The target is a bacterial DUF2190 domain-containing protein: MTMRTISKSRRAGGPIPPYRIVKPGAVEGQVVLAAAPTDALKGTTGQLGVSSGERVDVDLGGIPEVELGGTVANGDPLTSDASGKAVKAQPVAGANVRIIGFADAAGTNGTVINYIFAPGVMQG

The starting binder is an antibody Fv, with heavy and light variable domains: VH: EVQLVQSGAEVKKPGESLKISCKGSGYTFSKSDLGWVRQMPGKGLEWMGDIEFKWDFTYYSEKFKVQVTISADKSISTAYLQWSSLKASDTAMYYCARHYLGLMSGLAYWGQGTLVTVSS VL: DIVMTQTPLSLSVTPGQPASISCRSSQSLGQYIQNYFLHWYLQKPGQSPQLLIYEASNRFEGVPDRFSGSGSGTDFTLKISRVEAEDVGVYYCMQGGQPEPTFGQGTKVEIK

Here is the predicted structure of the unmutated complex.
């Protein structure tokens, strides 16, 4: 299946597994694994994991892929868990959560799915 | 069913190296996540690190990341915890445990523990 | 790091009576996603820990229904409706995530 994505090369500021959400690192042009729903969710990595200091392609648009950290339904808004895996965003009333986009398939923990890249902030 | 069997107790001197093992059975080892937990004598539990077997990716506690190495050999369903140079303060019980669903889920299945004693 | 604080640290209970153990996190655990990655373990004397409750309120397989978990945000509770002799040991809560998993200090439960 052919998917269309927009990718940029970034330097990894730590180890990053495949198909994970990343956030800006401490240094300009660097990315690190996202660790919280409040992180500035920048994009997702592809099929190759990288070590700290290596260059990694970050998908910044289109319909990329992400590993799930929990059960999602098709269309669910997605945010990051502590391991940079995508989980359903469900902020409590008044809380603001960062999202990376919306699921383009249903799936469970450990499944790699396509999602519609649409970063933003969602309020409960 | 699911079992985690750890290598036997060790008596070591400071400065020696050590590699202890945790062998899993009763589940698909390569699709699970495994953690290591330390319990010092008379003390509570401390998370040391996890390994994601799907991607061969390791995560370390900040406290332990320069002290130990976590690795695995998926062909024999075995995870390892190793020190290059033991200290007396490494005397403790070490448990391996399998996560129920993923890295953030509970540690559902525990090995029997490996007692490591480091003394002059 | 998220600090998990258990109270009480020690508890003596008459057999057949209820017991309650509190676990408080230094930061909210479920504010942005549905699941609370808060787990409870029992370590019986001389044994490995065993999982009792996962994700705040789910009993693990084989755990008696006298054990229940509840709570949200920063405050979580493990309840034992009727304490039995086999329930003695040290109970730990654990948060499973940010930035790394952390355990509470433990609560020792004894029979009077």
């Amino acid at each position: 299946m052919t998917m269309r994505t927009i990718s940029k090369s970034r330097r990894a500021g730590g180890p990053i597994p495949p198909y994970r959400i990343v956030k800006p690192g401490a240094v300009e042009g660097q990315v690190v694994l996202a660790a919280a729903p409040t992180d500035a969710l920048k994009g997702t990595t592809g099929q190759l994991g990288v070590s700290s200091g290596e260059r990694v392609d970050v998908d910044l648009g289109g319909i990329p892929e992400v590993e799930l950290g929990g059960t999602v339904a098709n269309g669910d808004p997605l945010t990051s868990d502590a391991s940079g895996k995508a989980v359903k965003a469900q902020p409590v009333a008044g809380a603001n959560v960062r999202i990376i986009g919306f699921a383009d398939a249903a799936g469970t923990n450990g499944t790699v799915i396509n999602y519609i890249f649409a970063p933003g902030v969602m309020q409960g | 069913e699911v079992q985690l069997v750890q290598s036997g107790a060790e008596v070591k001197k400071p400065g020696e190296s050590l590699k202890i093992s945790c062998k899993g059975s009763g589940y698909t080892f390569s699709k699970s996540d495994l953690g290591w937990v330390r319990q010092m004598p008379g003390k509570g539990l401390e998370w040391m690190g996890d390994i994601e077997f799907k991607w061969d990716f390791t995560y370390y506690s900040e406290k332990f990341k320069v002290q130990v190495t976590i690795s695995a050999d998926k062909s024999i369903s075995t995870a390892y915890l190793q020190w290059s140079s033991l200290k007396a303060s490494d005397t403790a019980m070490y448990y391996c445990a399998r996560h129920y669903l993923g890295l953030m889920s509970g540690l559902a299945y525990w090995g029997q523990g490996t007692l490591v004693t480091v003394s002059s | 790091d998220i600090v998990m604080t258990q109270t009480p640290l020690s508890l003596s209970v008459t057999p057949g009576q209820p017991a309650s153990i509190s676990c408080r996190s230094s930061q909210s655990l479920g504010q942005y996603i549905q699941n609370y990655f808060l787990h409870w373990y029992l370590q019986k004397p001389g044994q490995s820990p065993q999982l009792l409750i996962y994700e705040a309120s789910n009993r693990f397989e084989g755990v008696p229904d006298r054990f229940s978990g509840s709570g949200s945000g920063t405050d979580f509770t493990l309840k034992i409706s009727r304490v039995e002799a086999e329930d003695v040991g040290v109970y730990y809560c654990m948060q499973g995530g940010q930035p790394e998993p952390t355990f509470g200090q433990g609560t020792k439960v004894e029979i009077k």

All structures here are predicted, and every outcome is calculated from those models rather than measured. Numbering is sequential along each chain. Binder residues are marked heavy or light.

The site combines strands and loops. The target's Pro15, Ile16, Pro17, Pro18 and Tyr19 form a largely nonpolar stretch which, along with its charged Arg20, Glu67 and Lys85, meets heavy CDR2. Heavy CDR3 reaches target Asp81 and Ala82. Light CDR1 lies along the target between Val87 and Val97, making backbone hydrogen bonds with Gln90 and Val92. The starting design is the first running best.

## Round 1: light 32 and 34

The edits are phenylalanine in place of light Tyr32 and asparagine in place of light Gln34. The tyrosine rests against target Pro37, Thr38, Ala95, Asn96 and Val97, and its backbone hydrogen-bonds to that of target Gln90, which the glutamine also touches.

The variant comes out about level, and the running best is unchanged. The binder shifts: light Phe32 only grazes target Pro24, Gly25 and Ala26, light Asn34 has no lasting partner, and light Ile33 leaves target Val87. New contacts may compensate, as the backbone of heavy Leu103 hydrogen-bonds to target Ser83 and heavy Met104 meets target Ala35.

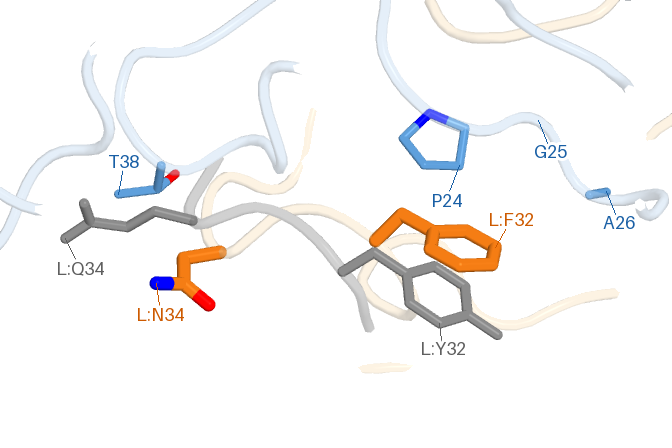
Phenylalanine and asparagine (orange) in place of light Tyr32 and Gln34 (gray), with target Pro24, Gly25, Ala26 and Thr38 (blue) and the old binder laid onto the new pose. Throughout, dashed lines are the polar contacts of just the one model drawn; the text counts only contacts that most of the models share.

## Round 2: heavy 104 and light 34

Leucine goes in place of heavy Met104, which lies against target Asp81 and Ala82, and proline in place of light Gln34, which touches target Gln90.

The pair underperforms in silico and is dropped. The model cannot place this binder reliably, so contacts offer no explanation, and neither edit can be blamed alone.

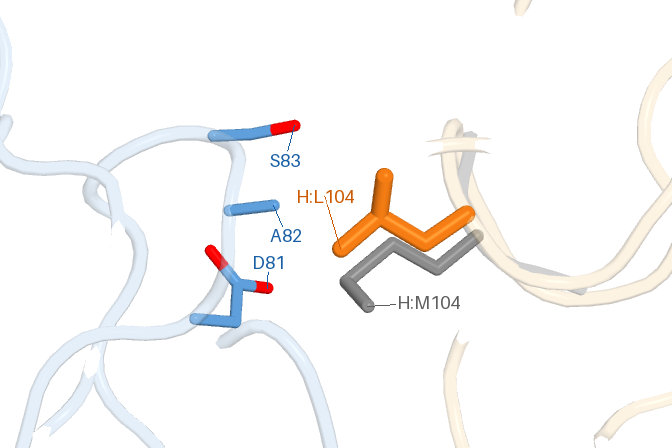
Leucine in place of heavy Met104, with target Asp81, Ala82 and Ser83.

## Round 3: heavy 55

This round puts glutamine in place of heavy Trp55, whose ring covers target Pro18 and Tyr19 and donates a hydrogen bond to target Glu67.

The calculation disfavors the edit, so the tryptophan stays. No dependable pose emerges. Glutamine can also donate a hydrogen bond, which suggests that what is missed is the broad, rigid ring, a natural partner for proline and tyrosine.

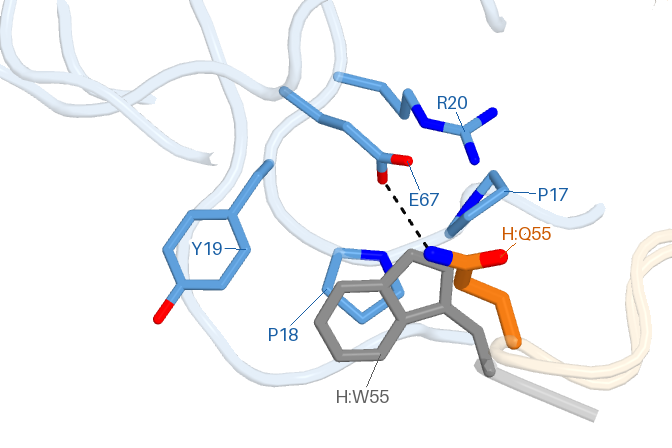
Glutamine in place of heavy Trp55, with target Pro18, Tyr19 and Glu67.

## Round 4: heavy 55 and 57

Lysine goes in place of heavy Trp55, the partner of target Pro18, Tyr19 and Glu67, and leucine in place of heavy Phe57, which covers target Pro15, Ile16 and Pro17.

This variant underperforms by a wide margin in silico and is set aside. Its placement is uncertain. Lysine could in principle pair with target Glu67, but that probably cannot make up for removing both aromatic rings from the proline-rich stretch.

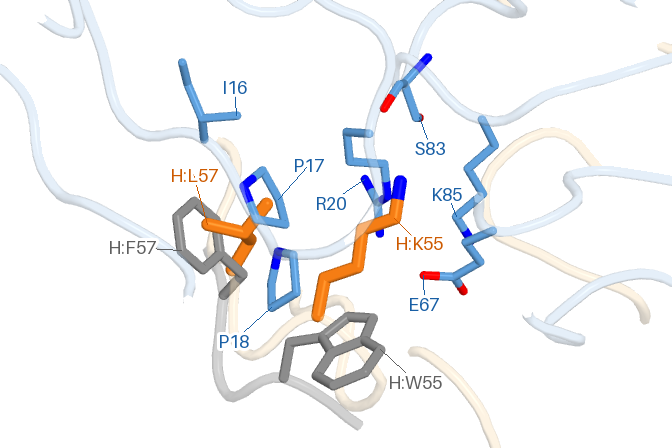
Lysine and leucine in place of heavy Trp55 and Phe57, laid onto the earlier pose, with target Ile16, Pro17, Pro18 and Glu67.

## Round 5: heavy 52 and 55

The edits are tyrosine in place of heavy Glu52 and arginine in place of heavy Trp55. The glutamate forms salt bridges with target Arg20 and Lys85, though it sits near the like-charged target Glu67, the tryptophan's hydrogen-bond partner.

The calculation strongly disfavors the pair, and the start remains the running best. Without a trustworthy pose, the reason is conjecture: the loop loses its tryptophan and becomes more positive beside the target's basic residues.

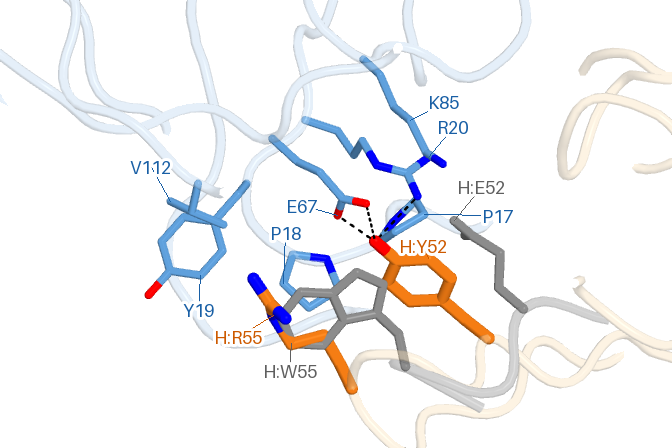
Tyrosine and arginine in place of heavy Glu52 and Trp55, with target Pro18, Tyr19, Arg20, Glu67 and Lys85.

## Round 6: light 99

Phenylalanine goes in place of light Pro99, a CDR3 residue with no persistent target contact.

The variant far outperforms the start in silico and becomes the running best. The new ring settles against target Ala82, while heavy Phe57 gains target Leu33 and heavy Tyr59 gains target Ser83. A larger nonpolar side chain plausibly fills empty space and helps seat the heavy chain.

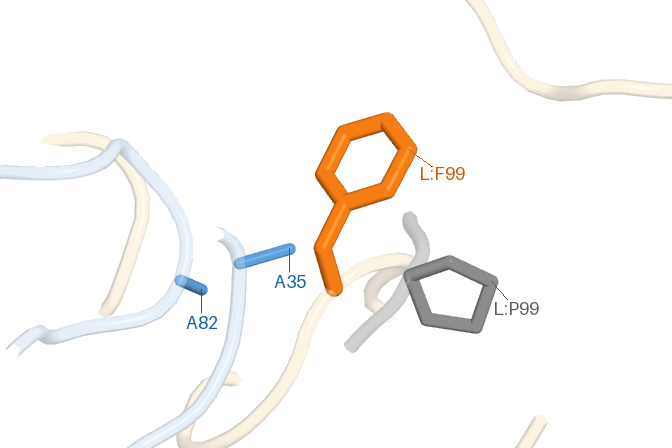
Phenylalanine in place of light Pro99, with target Ala35 and Ala82.

## Round 7: light 34 and 37

This round puts proline in place of light Gln34 and tyrosine in place of light Phe37. The glutamine now both touches target Gln90 and hydrogen-bonds to its backbone, whereas the phenylalanine has no regular target partner.

The calculation favors the pair, and both edits carry forward. Light Pro34 still leans on target Gln90, without the hydrogen bond, and light Tyr37 stays off the target. Proline may stiffen the loop, but the credit cannot be divided. Its presence here hints that the leucine was the liability in round 2.

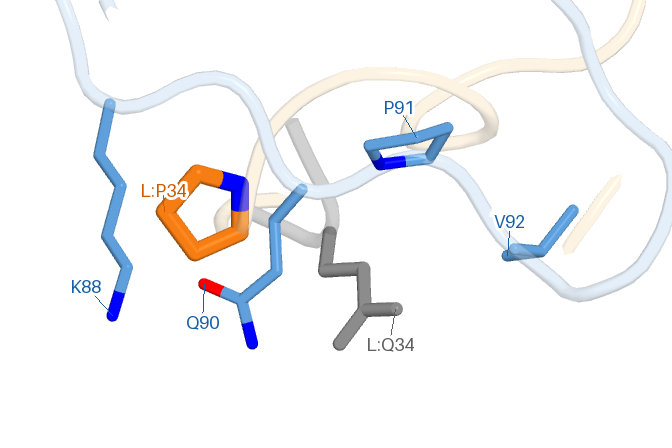
Proline in place of light Gln34, with target Lys88, Gln90, Pro91 and Val92.

## Round 8: heavy 53 and light 98

Valine goes in place of heavy Phe53, which makes no sustained target contact, and phenylalanine in place of light Gln98, which touches target Ala36.

The variant outperforms the running best in silico and replaces it. Heavy Val53 remains off the target, light Phe98 merely brushes target Ala82, and a salt bridge that heavy Lys54 had formed with target Glu67 disappears. These contacts do not explain the gain.

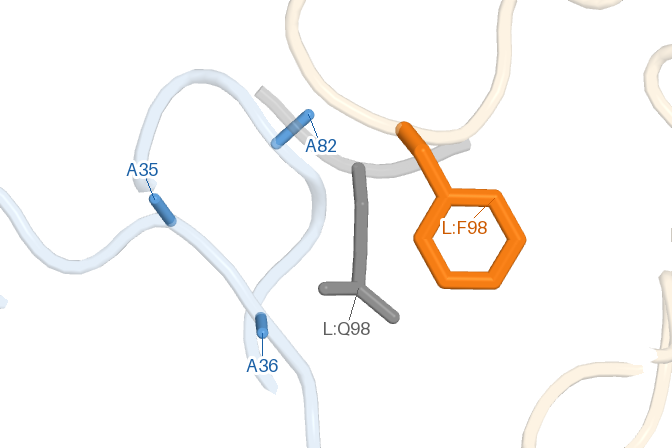
Phenylalanine in place of light Gln98, with target Ala35, Ala36 and Ala82.

## Round 9: heavy 57 and light 31

The edits are asparagine in place of heavy Phe57, which spans target Pro15, Ile16, Pro17 and Leu33, and glycine in place of light Gln31, which bonds backbone to backbone with target Val92.

Heavily disfavored by the calculation, the pair is discarded. Light Gly31 keeps the backbone bond, but heavy Asn57 reaches only target Pro17. Heavy Trp55 loses target Tyr19, although heavy Tyr59 picks up target Leu33. A small polar residue probably covers this nonpolar patch poorly, and glycine's flexibility may add to the cost.

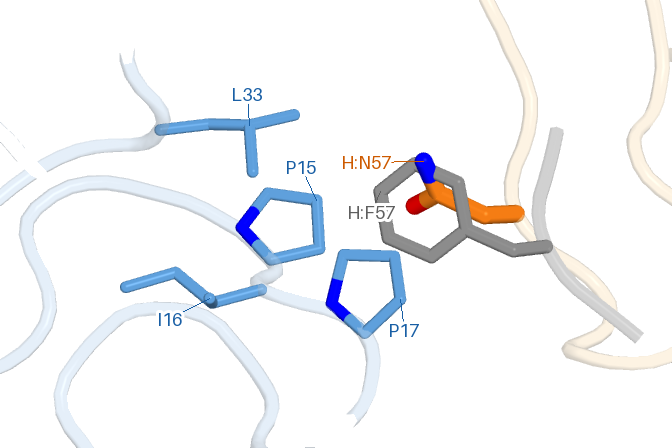
Asparagine in place of heavy Phe57, with target Pro15, Ile16, Pro17 and Leu33.

## Round 10: light 33

Glutamine goes in place of light Ile33, which sits against target Val87.

In silico the edit underperforms badly, so the isoleucine stays. The binder moves, leaving light Gln33 in faint contact with target Asp39. Heavy Trp55 and Phe57 find new partners, including target Val112 and Gly49 respectively, but heavy Glu52 loses its salt bridge to target Lys85. The isoleucine's hydrophobic contact likely helps hold the whole Fv in position.

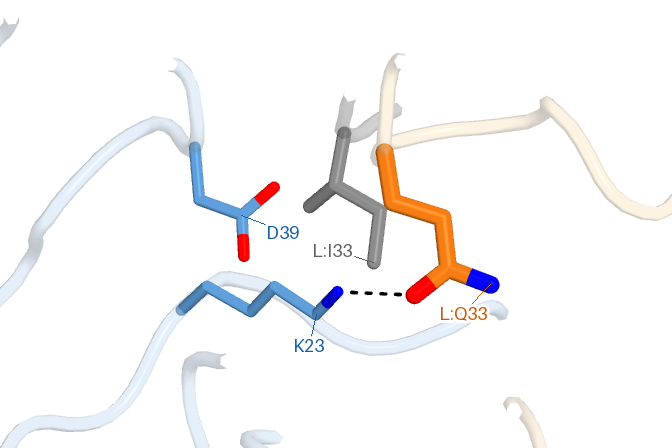
Glutamine in place of light Ile33, with target Lys23 and Asp39 and the old binder laid onto the new pose.

## Round 11: light 99

This round puts isoleucine in place of light Phe99, which by now only skims target Ala82.

The calculation finds little difference, and the running best keeps phenylalanine. Light Ile99 rests on target Ala35 instead. Either bulky nonpolar side chain seems to suit the space near these alanines.

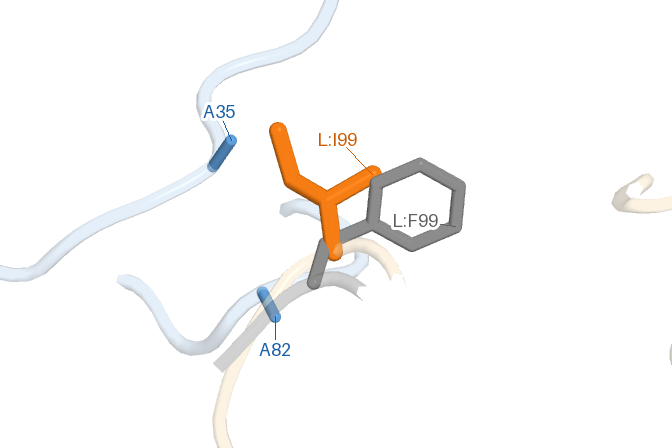
Isoleucine in place of light Phe99, with target Ala35 and Ala82.

## Round 12: heavy 57 and 104

Isoleucine goes in place of heavy Phe57, which covers target Pro15, Ile16, Pro17 and Leu33, and leucine in place of heavy Met104, which now touches target Ala82.

The pair is disfavored by the calculation and is not kept. Heavy Ile57 holds only the prolines, and heavy Leu104 moves to target Asp81. Heavy Glu52 loses target Lys85, and heavy Trp55 loses target Tyr19. Both edits preserve hydrophobicity, so shape and reach probably matter at one or both positions.

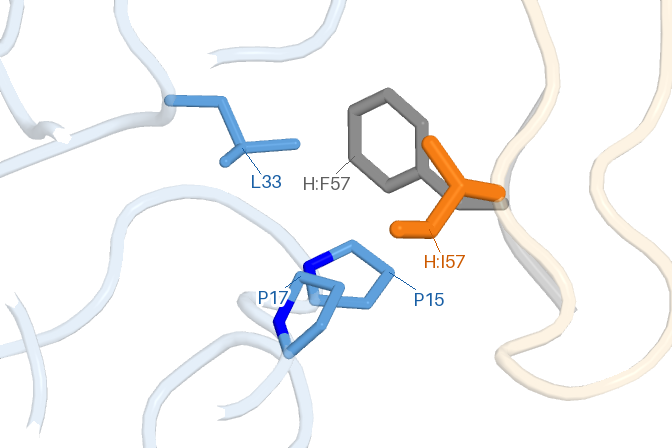
Isoleucine in place of heavy Phe57, with target Pro15, Pro17 and Leu33 and the old binder laid onto the new pose.

## Round 13: heavy 104 and light 34

The edits are valine in place of heavy Met104, beside target Ala82, and threonine in place of light Pro34, which lies against target Lys88 and Gln90.

The variant greatly underperforms in silico, and the running best stands. Heavy Val104 meets target Asp81, and light Thr34 keeps only target Gln90. Light Gln31 gains target Ala95, but heavy Glu52 and Trp55 again lose target Lys85 and Tyr19. The resemblance to round 12 suggests that shorter, branched replacements for methionine unsettle the heavy chain, though losing the proline may also count.

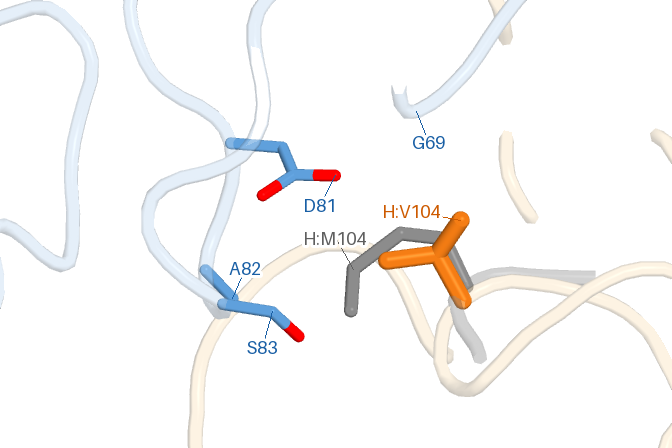
Valine in place of heavy Met104, with target Gly69, Asp81, Ala82 and Ser83.

## Round 14: light 36 and 100

Isoleucine goes in place of light Tyr36 and proline in place of light Glu100. Neither old residue consistently touches the target.

The calculation favors this variant, which becomes the running best. The new residues also lack lasting target contacts, so the interface gives no direct explanation. An effect on loop shape is possible.

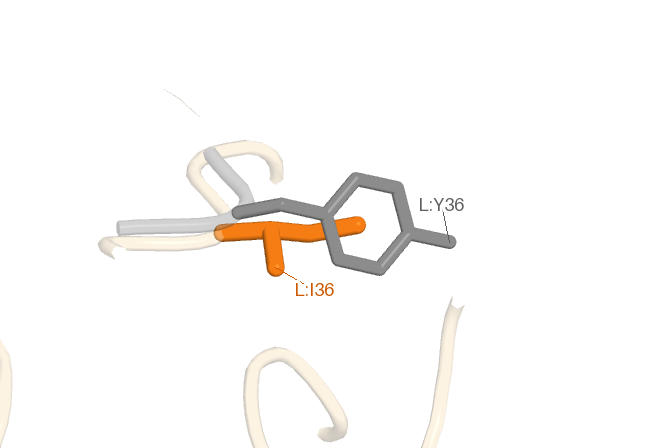
Isoleucine in place of light Tyr36, with no target residue near enough to draw.

## The overall best

The round 14 design is the overall best and far outperforms the start in silico. It carries heavy Val53 and light Pro34, Ile36, Tyr37, Phe98, Phe99 and Pro100, and its interface is predicted with confidence.

Its sequence is: VH: EVQLVQSGAEVKKPGESLKISCKGSGYTFSKSDLGWVRQMPGKGLEWMGDIEVKWDFTYYSEKFKVQVTISADKSISTAYLQWSSLKASDTAMYYCARHYLGLMSGLAYWGQGTLVTVSS VL: DIVMTQTPLSLSVTPGQPASISCRSSQSLGQYIPNIYLHWYLQKPGQSPQLLIYEASNRFEGVPDRFSGSGSGTDFTLKISRVEAEDVGVYYCMQGGFFPPTFGQGTKVEIK

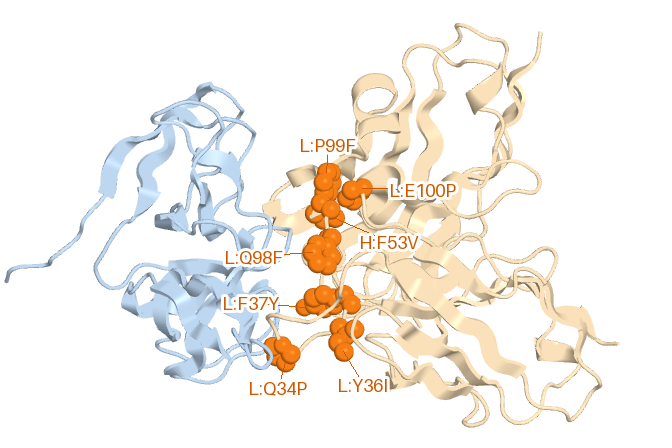
The whole final complex, with the target pale blue, the binder pale orange and side chains that differ from the start as orange spheres.

## What the predictions favor

On the heavy chain, the predictions favor aromatic rings at 55 and 57 over the target's proline-rich stretch, with the tryptophan also hydrogen-bonding to target Glu67. The best model keeps acidic heavy Glu52 against target Arg20 and Lys85, heavy Tyr59 bonded to target Arg20, and the long, flexible heavy Met104 on target Ala82. Of these positions, only heavy 55 is tested alone.

On the light chain, they favor hydrophobic Ile33 against target Val87 and a bulky nonpolar residue at 99, either phenylalanine or isoleucine. Light 31 and 32 supply backbone hydrogen bonds, and light Pro34 fits beside target Lys88 and Gln90. Loop positions away from the target can also improve predicted binding.

The changes to avoid, by these calculations, are polar or charged residues at heavy 55, polar ones at light 33 and probably heavy 57, and, on the evidence of paired edits, branched aliphatic residues at heavy 57 or 104.